Shaping a minibinder for a short-chain dehydrogenase

The target is a short-chain dehydrogenase from Tremellomycetes: MSTPRKIAVILGTGPGLATSIASLLTPTHSLVLLSRSLPGSLSSLPLPKIDPSNILALSSDGSPDSLKIAFEEMDKKWPSARVDVGIYNVNAKFDLRGFLEKSEADLRTGLEAGVVTGWNFAQAIIPRFLANPAPSTLSSQDKASREARGTLLFTGATMSLKAGVQFSSLAPGMFARRALAQSLAREFSPQGVHVAHVIIDGVMDTPPVQQWLGEDTEGKRIRTDEAAQVYLDLINQKKSAWTHEIDLRPDIEKW

The starting binder has 64 residues: GIITIRYGNLEVIVTPLISKDDVDDPDDLPIEAIFKLGGKVVKTLDITVEQADEMMNDILNGSL

Predicted starting complex, target first:
């Protein structure tokens, strides 16, 4: 019997980390790529050539309604597929202004992207993981009995751990995202769902960064393909040795 | 005054080029932005606050 089609859903699909993760997943997963700018921005993403039958790029702002529509389109395209990977990679807005020049609305915008949209994504995707066969219902000879029922990865950053000057509107949502990931990991790991938080603790070498700062001739930035490999490794971890949180840094970072 | 923003191995030193009182819209304030990675300057730009926000968001969000 062939392995059933597997689906990975990525919310927050920019040209950097998310694209590199998607590229590493194409051999094993059909992709649902979600962002505010998709599908229009798809041609600008540095993805390998992917058969159109294995990719679905849709607009989503992470609202419950937009996620419902996106999952319905996914179900229409692949009605027999196993959804087993979710990646929450939504950007938080930075605002250079000092605290006294920011408003409650600026804080709410940071909280929305930082945690509220992540809450909505988890609400949409965790039930799909729980609909997959539980390990106790699988044959003892089935290698799938040692694999995650589903894996949900939250992308964090330096400001998930350390709020700096000018981060008053951005950092609270990122700390909250970390807390959400911890709570979901504790609740759903007994049910076979691997939830982890990945801290990108440095500047990544992405197309927008290259445009602003130039080529990384001295190896000071995190390579997206090397960070993406960590995501793939987490997805492939067996249940006896799951990672809940990992902090990625370039070797030259002083911390 | 001078503001130093830190994110991972990135430092951005922001210095206003004129008084805040000389602009109607704070987003139009001209600044000098010095970008350091791993302690070394990689870029210096004379830009507005609005442009610095765009660049910082590209840097921070491009990581994602």
């Amino acid at each position: 019997m062939s392995t059933p089609r597997k689906i990975a859903v990525i919310l927050g699909t920019g040209p950097g980390l998310a694209t590199s993760i998607a590229s590493l997943l194409t051999p094993t997963h059909s992709l649902v790529l979600l962002s505010r700018s998709l599908p229009g921005s798809l041609s600008s993403l540095p993805l390998p050539k992917i058969d159109p039958s294995n990719i679905l790029a849709l607009s989503s702002d992470g609202s419950p309604d937009s996620l419902k529509i996106a999952f319905e389109e996914m179900d229409k395209k692949w009605p027999s597929a196993r959804v087993d990977v979710g990646i929450y990679n939504v950007n938080a807005k930075f605002d250079l202004r000092g605290f006294l020049e920011k408003s409650e609305a600026d804080l709410r915008t940071g909280l929305e992207a930082g945690v509220v949209t992540g809450w909505n994504f988890a609400q949409a995707i965790i039930p799909r993981f729980l609909a997959n066969p539980a390990p106790s219902t699988l044959s003892s000879q089935d290698k799938a009995s040692r694999e995650a029922r589903g894996t949900l990865l939250f992308t964090g950053a330096t400001m998930s751990l350390k709020a700096g000057v000018q981060f008053s509107s951005l950092a609270p949502g990122m700390f909250a995202r970390r807390a959400l990931a911890q709570s979901l990991a504790r609740e759903f790991s007994p049910q076979g769902v691997h939830v982890a938080h990945v801290i990108i603790d440095g500047v990544m070498d992405t197309p927008p960064v290259q445009q602003w700062l130039g080529e990384d001739t001295e190896g000071k930035r995190i390579r997206t393909d090397e960070a993406a490999q960590v995501y793939l490794d987490l997805i492939n971890q067996k249940k006896s040795a799951w990672t809940h949180e990992i902090d990625l840094r370039p070797d030259i970072e002083k911390w | 005054g001078i503001i130093t923003i830190r994110y991972g191995n990135l430092e951005v030193i922001v210095t206003p080029l004129i008084s805040k009182d000389d602009v109607d819209d704070p987003d139009d304030l001209p600044i000098e932005a010095i970008f350091k990675l791993g302690g070394k300057v990689v870029k210096t730009l004379d830009i507005t606050v609005e442009q610095a926000d765009e660049m910082m968001n590209d840097i921070l969000n491009g990581s994602l």

The binder's helix and strands meet target loops bearing Phe94, Leu96, Phe167 and Val203, and a helical patch formed by Pro208, Trp212 and Leu213. All structures and binding outcomes here are computed, not measured. Each design makes replacements in the best design so far, initially the starting binder, and is compared with it.

Would tyrosine in place of Ile5, with histidine in place of Gly8, hurt the binder's grip? Yes, predicted binding weakens. His8 adds hydrogen bonds to the target's Thr158, Asp201 and Glu253, but Tyr5 loses isoleucine's contact with Phe94 and Phe167. That lost hydrophobic packing may outweigh the polar gains.

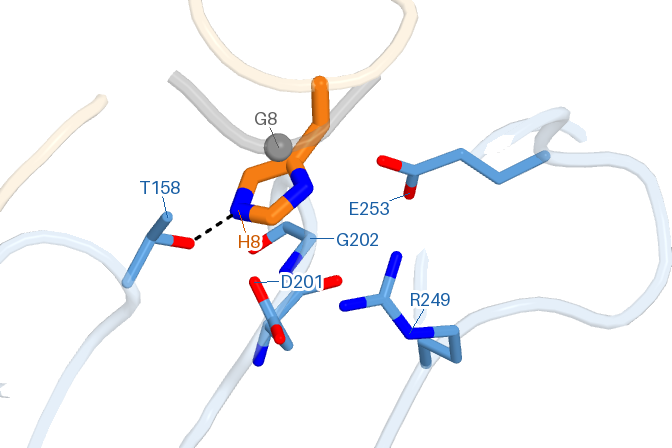
Histidine (orange) in place of Gly8 (gray), with target Thr158, Asp201 and Glu253 in blue. The close-ups each come from a single predicted structure, whose polar contacts are dashed; the text counts only contacts that most of the models share.

Is glutamate in place of Tyr7, with tryptophan in place of Leu60, an upgrade? No, a predicted downgrade. Glu7 bonds to the target's backbone at Thr158 and Met159 but leaves Val203, while Trp60 trades target Phe94 and Phe167 for neighbours including Asn91 and Met159. Charge in nonpolar surroundings or excess bulk could be responsible.

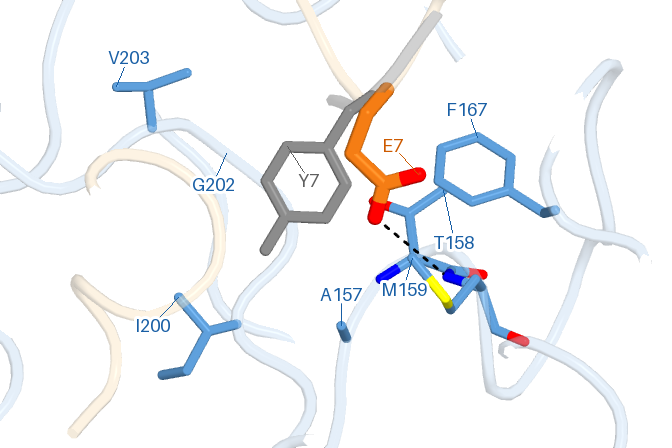
Glutamate in place of Tyr7, near target Thr158, Met159, Phe167 and Val203.

Should I worry about arginine in place of Lys40? No, it seems to leave predicted binding alone. Lysine only grazes the target's Glu218 and Lys220. Arginine forms a salt bridge with the former but brings positive charge near the latter, so the effects may cancel.

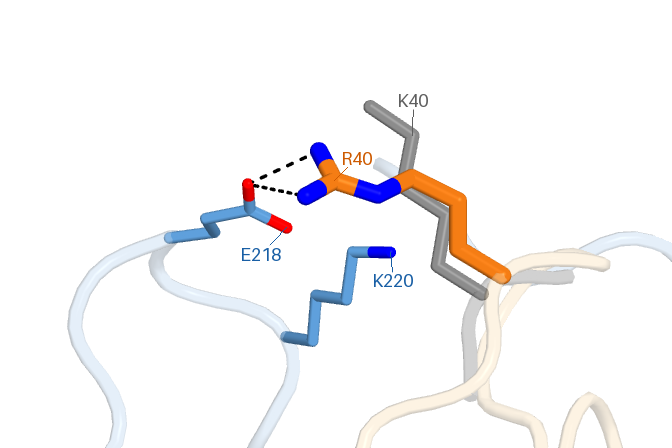
Arginine in place of Lys40, beside target Glu218 and Lys220.

True or false: asparagine in place of Asp53, with glutamine in place of Leu64, loosens predicted binding? False; it tightens, and both replacements are kept. Asn53 retains a hydrogen bond to the target's Leu96 backbone while removing a negative charge beside Asp95. Gln64 leaves target Asn91 to rest against target Gly12 and Asn89, and the binder's tail gains backbone hydrogen bonds with target Gly16 and Leu17. Reduced repulsion, a better anchored tail or both could explain the gain.

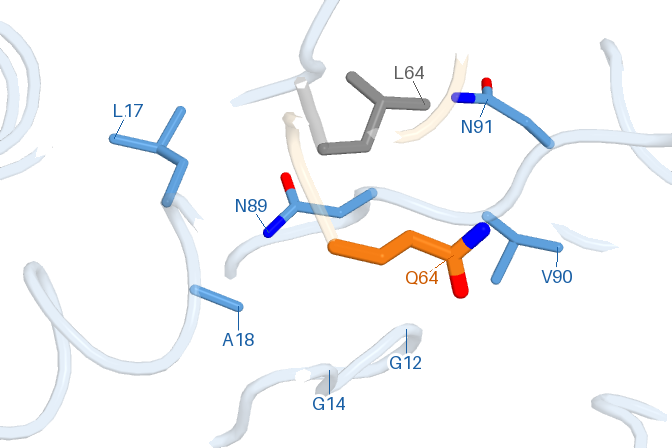
Glutamine in place of Leu64, among target Gly12, Leu17, Asn89 and Asn91.

I only have budget for improvements, so does alanine in place of Lys40, with leucine in place of Ile59, qualify? It doesn't; predicted binding is flat. Lys40 has little contact to lose, and Leu59 exchanges the target's Val203 for Val209 and Leu213, apparently an even hydrophobic trade.

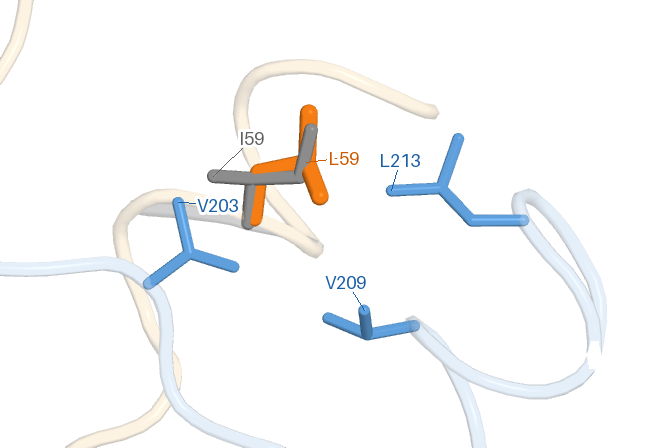
Leucine in place of Ile59, near target Val203, Val209 and Leu213.

Does serine in place of Asn57, with isoleucine in place of Ser63, leave binding better or worse? Neither; computed binding is about equal. Ser57 keeps the hydrogen bond to the target's Phe94 backbone but stops packing against that residue. Ile63 adds contact with target Ile200 while giving up a hydrogen bond to Asn91, perhaps balancing gain and loss.

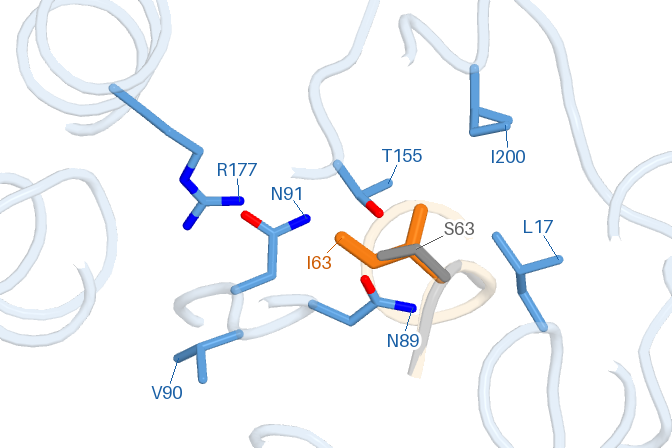
Isoleucine in place of Ser63, among target Asn89, Asn91, Thr155 and Ile200.

Would phenylalanine in place of Gln51, with tyrosine in place of Met56, hurt the binder's grip? Yes, binding is expected to weaken. Phe51 lies against the target's Trp212, which glutamine only brushes, and Tyr56 still meets Phe94, while the binder's Gln64 loses contact with target Gly12. These contacts do not clearly explain the decline.

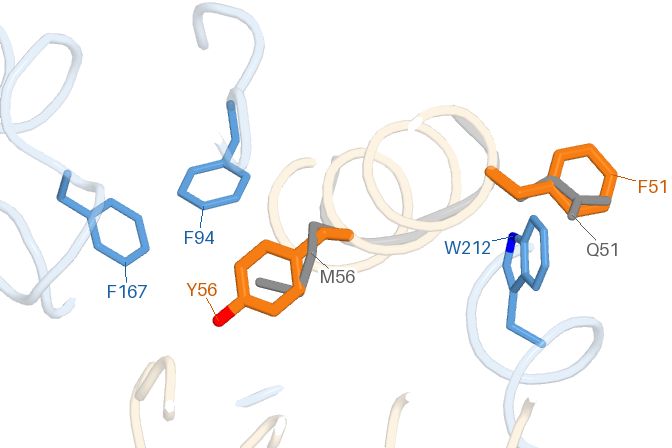
Tyrosine in place of Met56 and phenylalanine in place of Gln51, with target Phe94, Phe167 and Trp212.

Is aspartate in place of Asn61, with isoleucine in place of Ser63, an upgrade? No, more of a predicted sidegrade. Both positions lose hydrogen bonds to the target's Asn91, while Ile63 again reaches target Ile200. The added packing may compensate, or those bonds may contribute little.

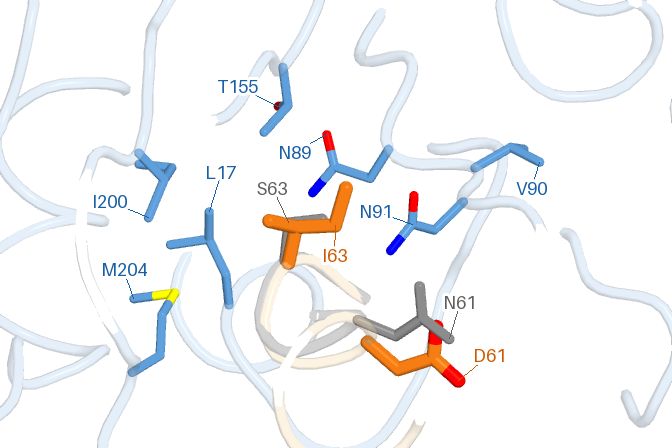
Isoleucine in place of Ser63 and aspartate in place of Asn61, near target Asn89, Asn91 and Ile200.

Should I worry about leucine in place of Arg6, with aspartate in place of Asn9? No, modelled binding hardly moves. Position 6 only skims the target's Phe167 either way. Asp9 stays against target Glu253 despite their like charges, and the binder's Lys20 loses its salt bridge to target Glu101, at no evident cost.

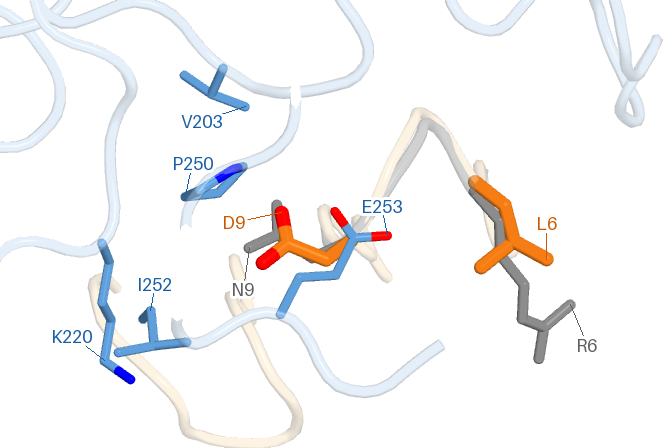
Aspartate in place of Asn9 and leucine in place of Arg6, with target Ile252 and Glu253.

True or false: valine in place of Phe35 loosens predicted binding? False; it tightens, and valine carries forward. Both side chains rest against the target's Leu213, so the contacts alone give no reason. Valine generally suits strands like this one and may fit more easily than a bulky ring.

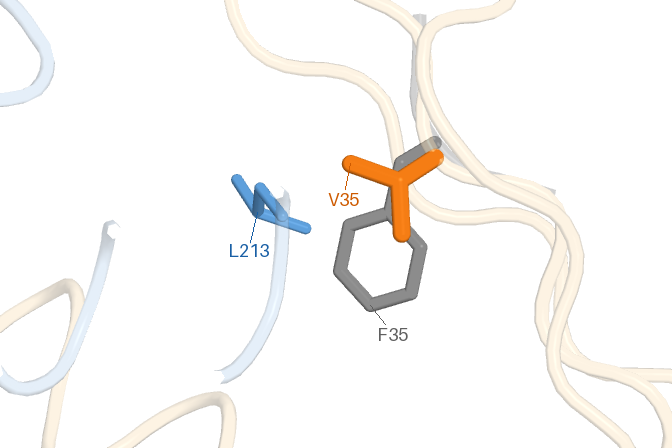
Valine in place of Phe35, beside target Leu213.

On a budget for improvements only, does leucine in place of Val14, with threonine in place of Asn57, qualify? It qualifies; predicted binding rises, and both are kept. Position 14 scarcely reaches the target's Leu96 before or after. Thr57 touches target Lys93 and bonds to the Phe94 backbone, but so does the earlier serine, in a design that gains nothing. Indirect effects may matter: the binder's Thr4 gains a backbone hydrogen bond to target Gln166, and its Gln51 settles against target Trp212.

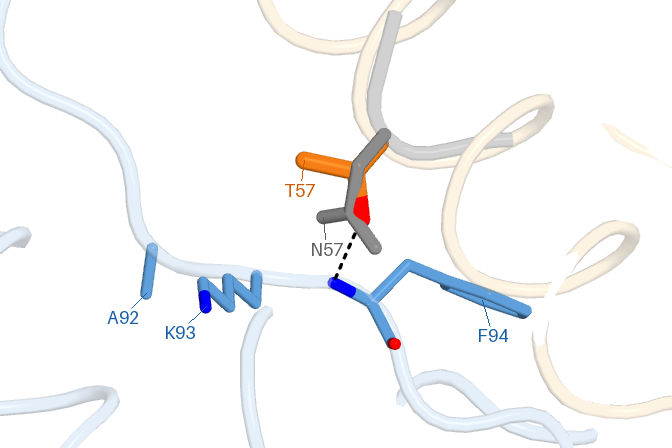
Threonine in place of Asn57, beside target Ala92, Lys93 and Phe94.

Does histidine in place of Met55, with leucine in place of Asp58, leave binding better or worse? Worse, by prediction. His55 stays against the target's Trp212 and adds a hydrogen bond to it. Leu58 keeps target Pro208 but loses aspartate's packing and hydrogen bond with Trp212, a loss histidine may be unable to offset.

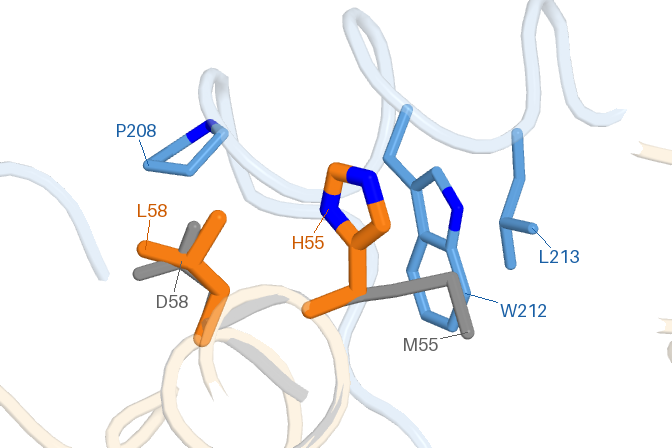
Leucine in place of Asp58 and histidine in place of Met55, near target Pro208 and Trp212.

Would asparagine in place of Arg6, with glutamate in place of Asp58, hurt the binder's grip? No, predicted binding holds steady. Position 6 remains peripheral, and Glu58 preserves the packing against target Pro208 and Trp212 and the hydrogen bond to the latter. A carboxylate of either length seems to suit tryptophan's ring NH.

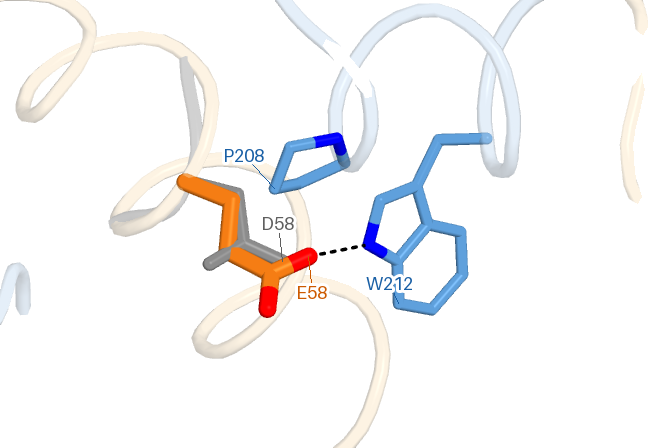
Glutamate in place of Asp58, beside target Pro208 and Trp212.

Is isoleucine in place of Asn9, with aspartate in place of Glu54, an upgrade? No, a computed sidegrade. Ile9 adds contact with the target's Ile252 and Lys254 and keeps a backbone hydrogen bond to Glu253, which needs no particular side chain. Either acid at position 54 only brushes target Trp212.

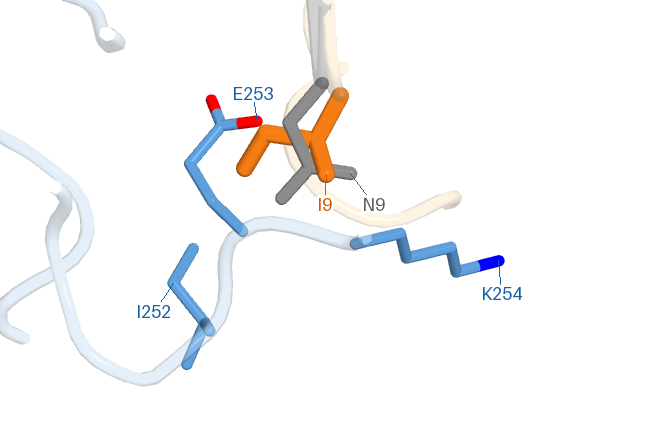
Isoleucine in place of Asn9, beside target Ile252, Glu253 and Lys254.

Should I worry about lysine in place of Leu10, with arginine in place of Met56? Yes, binding is predicted to worsen greatly. Leu10 covers the target's Val203, and Met56 covers its Phe94. The altered binder cannot be placed reliably, so its contacts are unknown, but burying charges against these hydrophobic residues is plausibly costly.

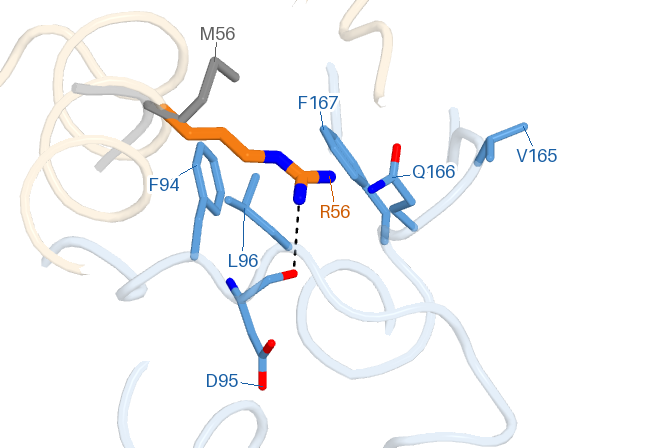
Arginine in place of Met56, with target Phe94, Leu96 and Phe167.

True or false: asparagine in place of Gln51 loosens predicted binding? False; it is roughly equal. The shorter amide still lies against the target's Trp212, suggesting that either length serves. Glutamine stays.

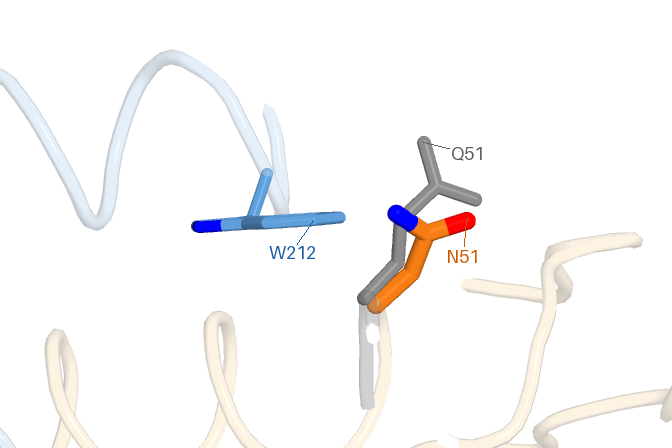
Asparagine in place of Gln51, beside target Trp212.

The best design overall carries Leu14, Val35, Asn53, Thr57 and Gln64, has a confidently modelled interface, and is predicted to bind far better than the start: GIITIRYGNLEVILTPLISKDDVDDPDDLPIEAIVKLGGKVVKTLDITVEQANEMMTDILNGSQ

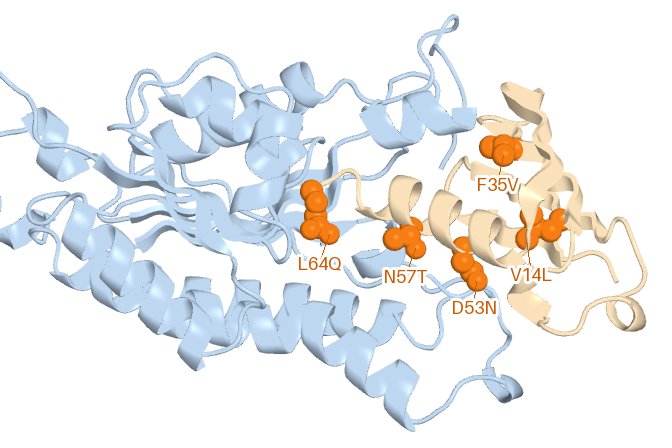
The final complex, with the target pale blue, the binder pale orange and side chains that differ from the start as orange spheres.

What does this target want from a binder? The predictions favor hydrophobic cover for its Phe94 and Phe167, supplied by the binder's Ile5, Tyr7, Met56 and Leu60, and for its Val203, supplied by the binder's Leu10, Leu37 and Ile59. They favor compact valine at position 35 against target Leu213, the only gain traced to a single replacement, and a carboxylate at 58 beside target Trp212. Neutral Asn53 beside target Asp95 is favored together with Gln64, whose backbone bonds to the target's glycine-rich loop. Leu14 and Thr57 are likewise supported only as a pair.

Binder positions 6, 9, 40 and 63 appear tolerant. Judging from paired replacements, the predictions favor avoiding charge at 7, 10 and 56, bulky aromatics at 5, 56 and 60, and a nonpolar side chain at 58.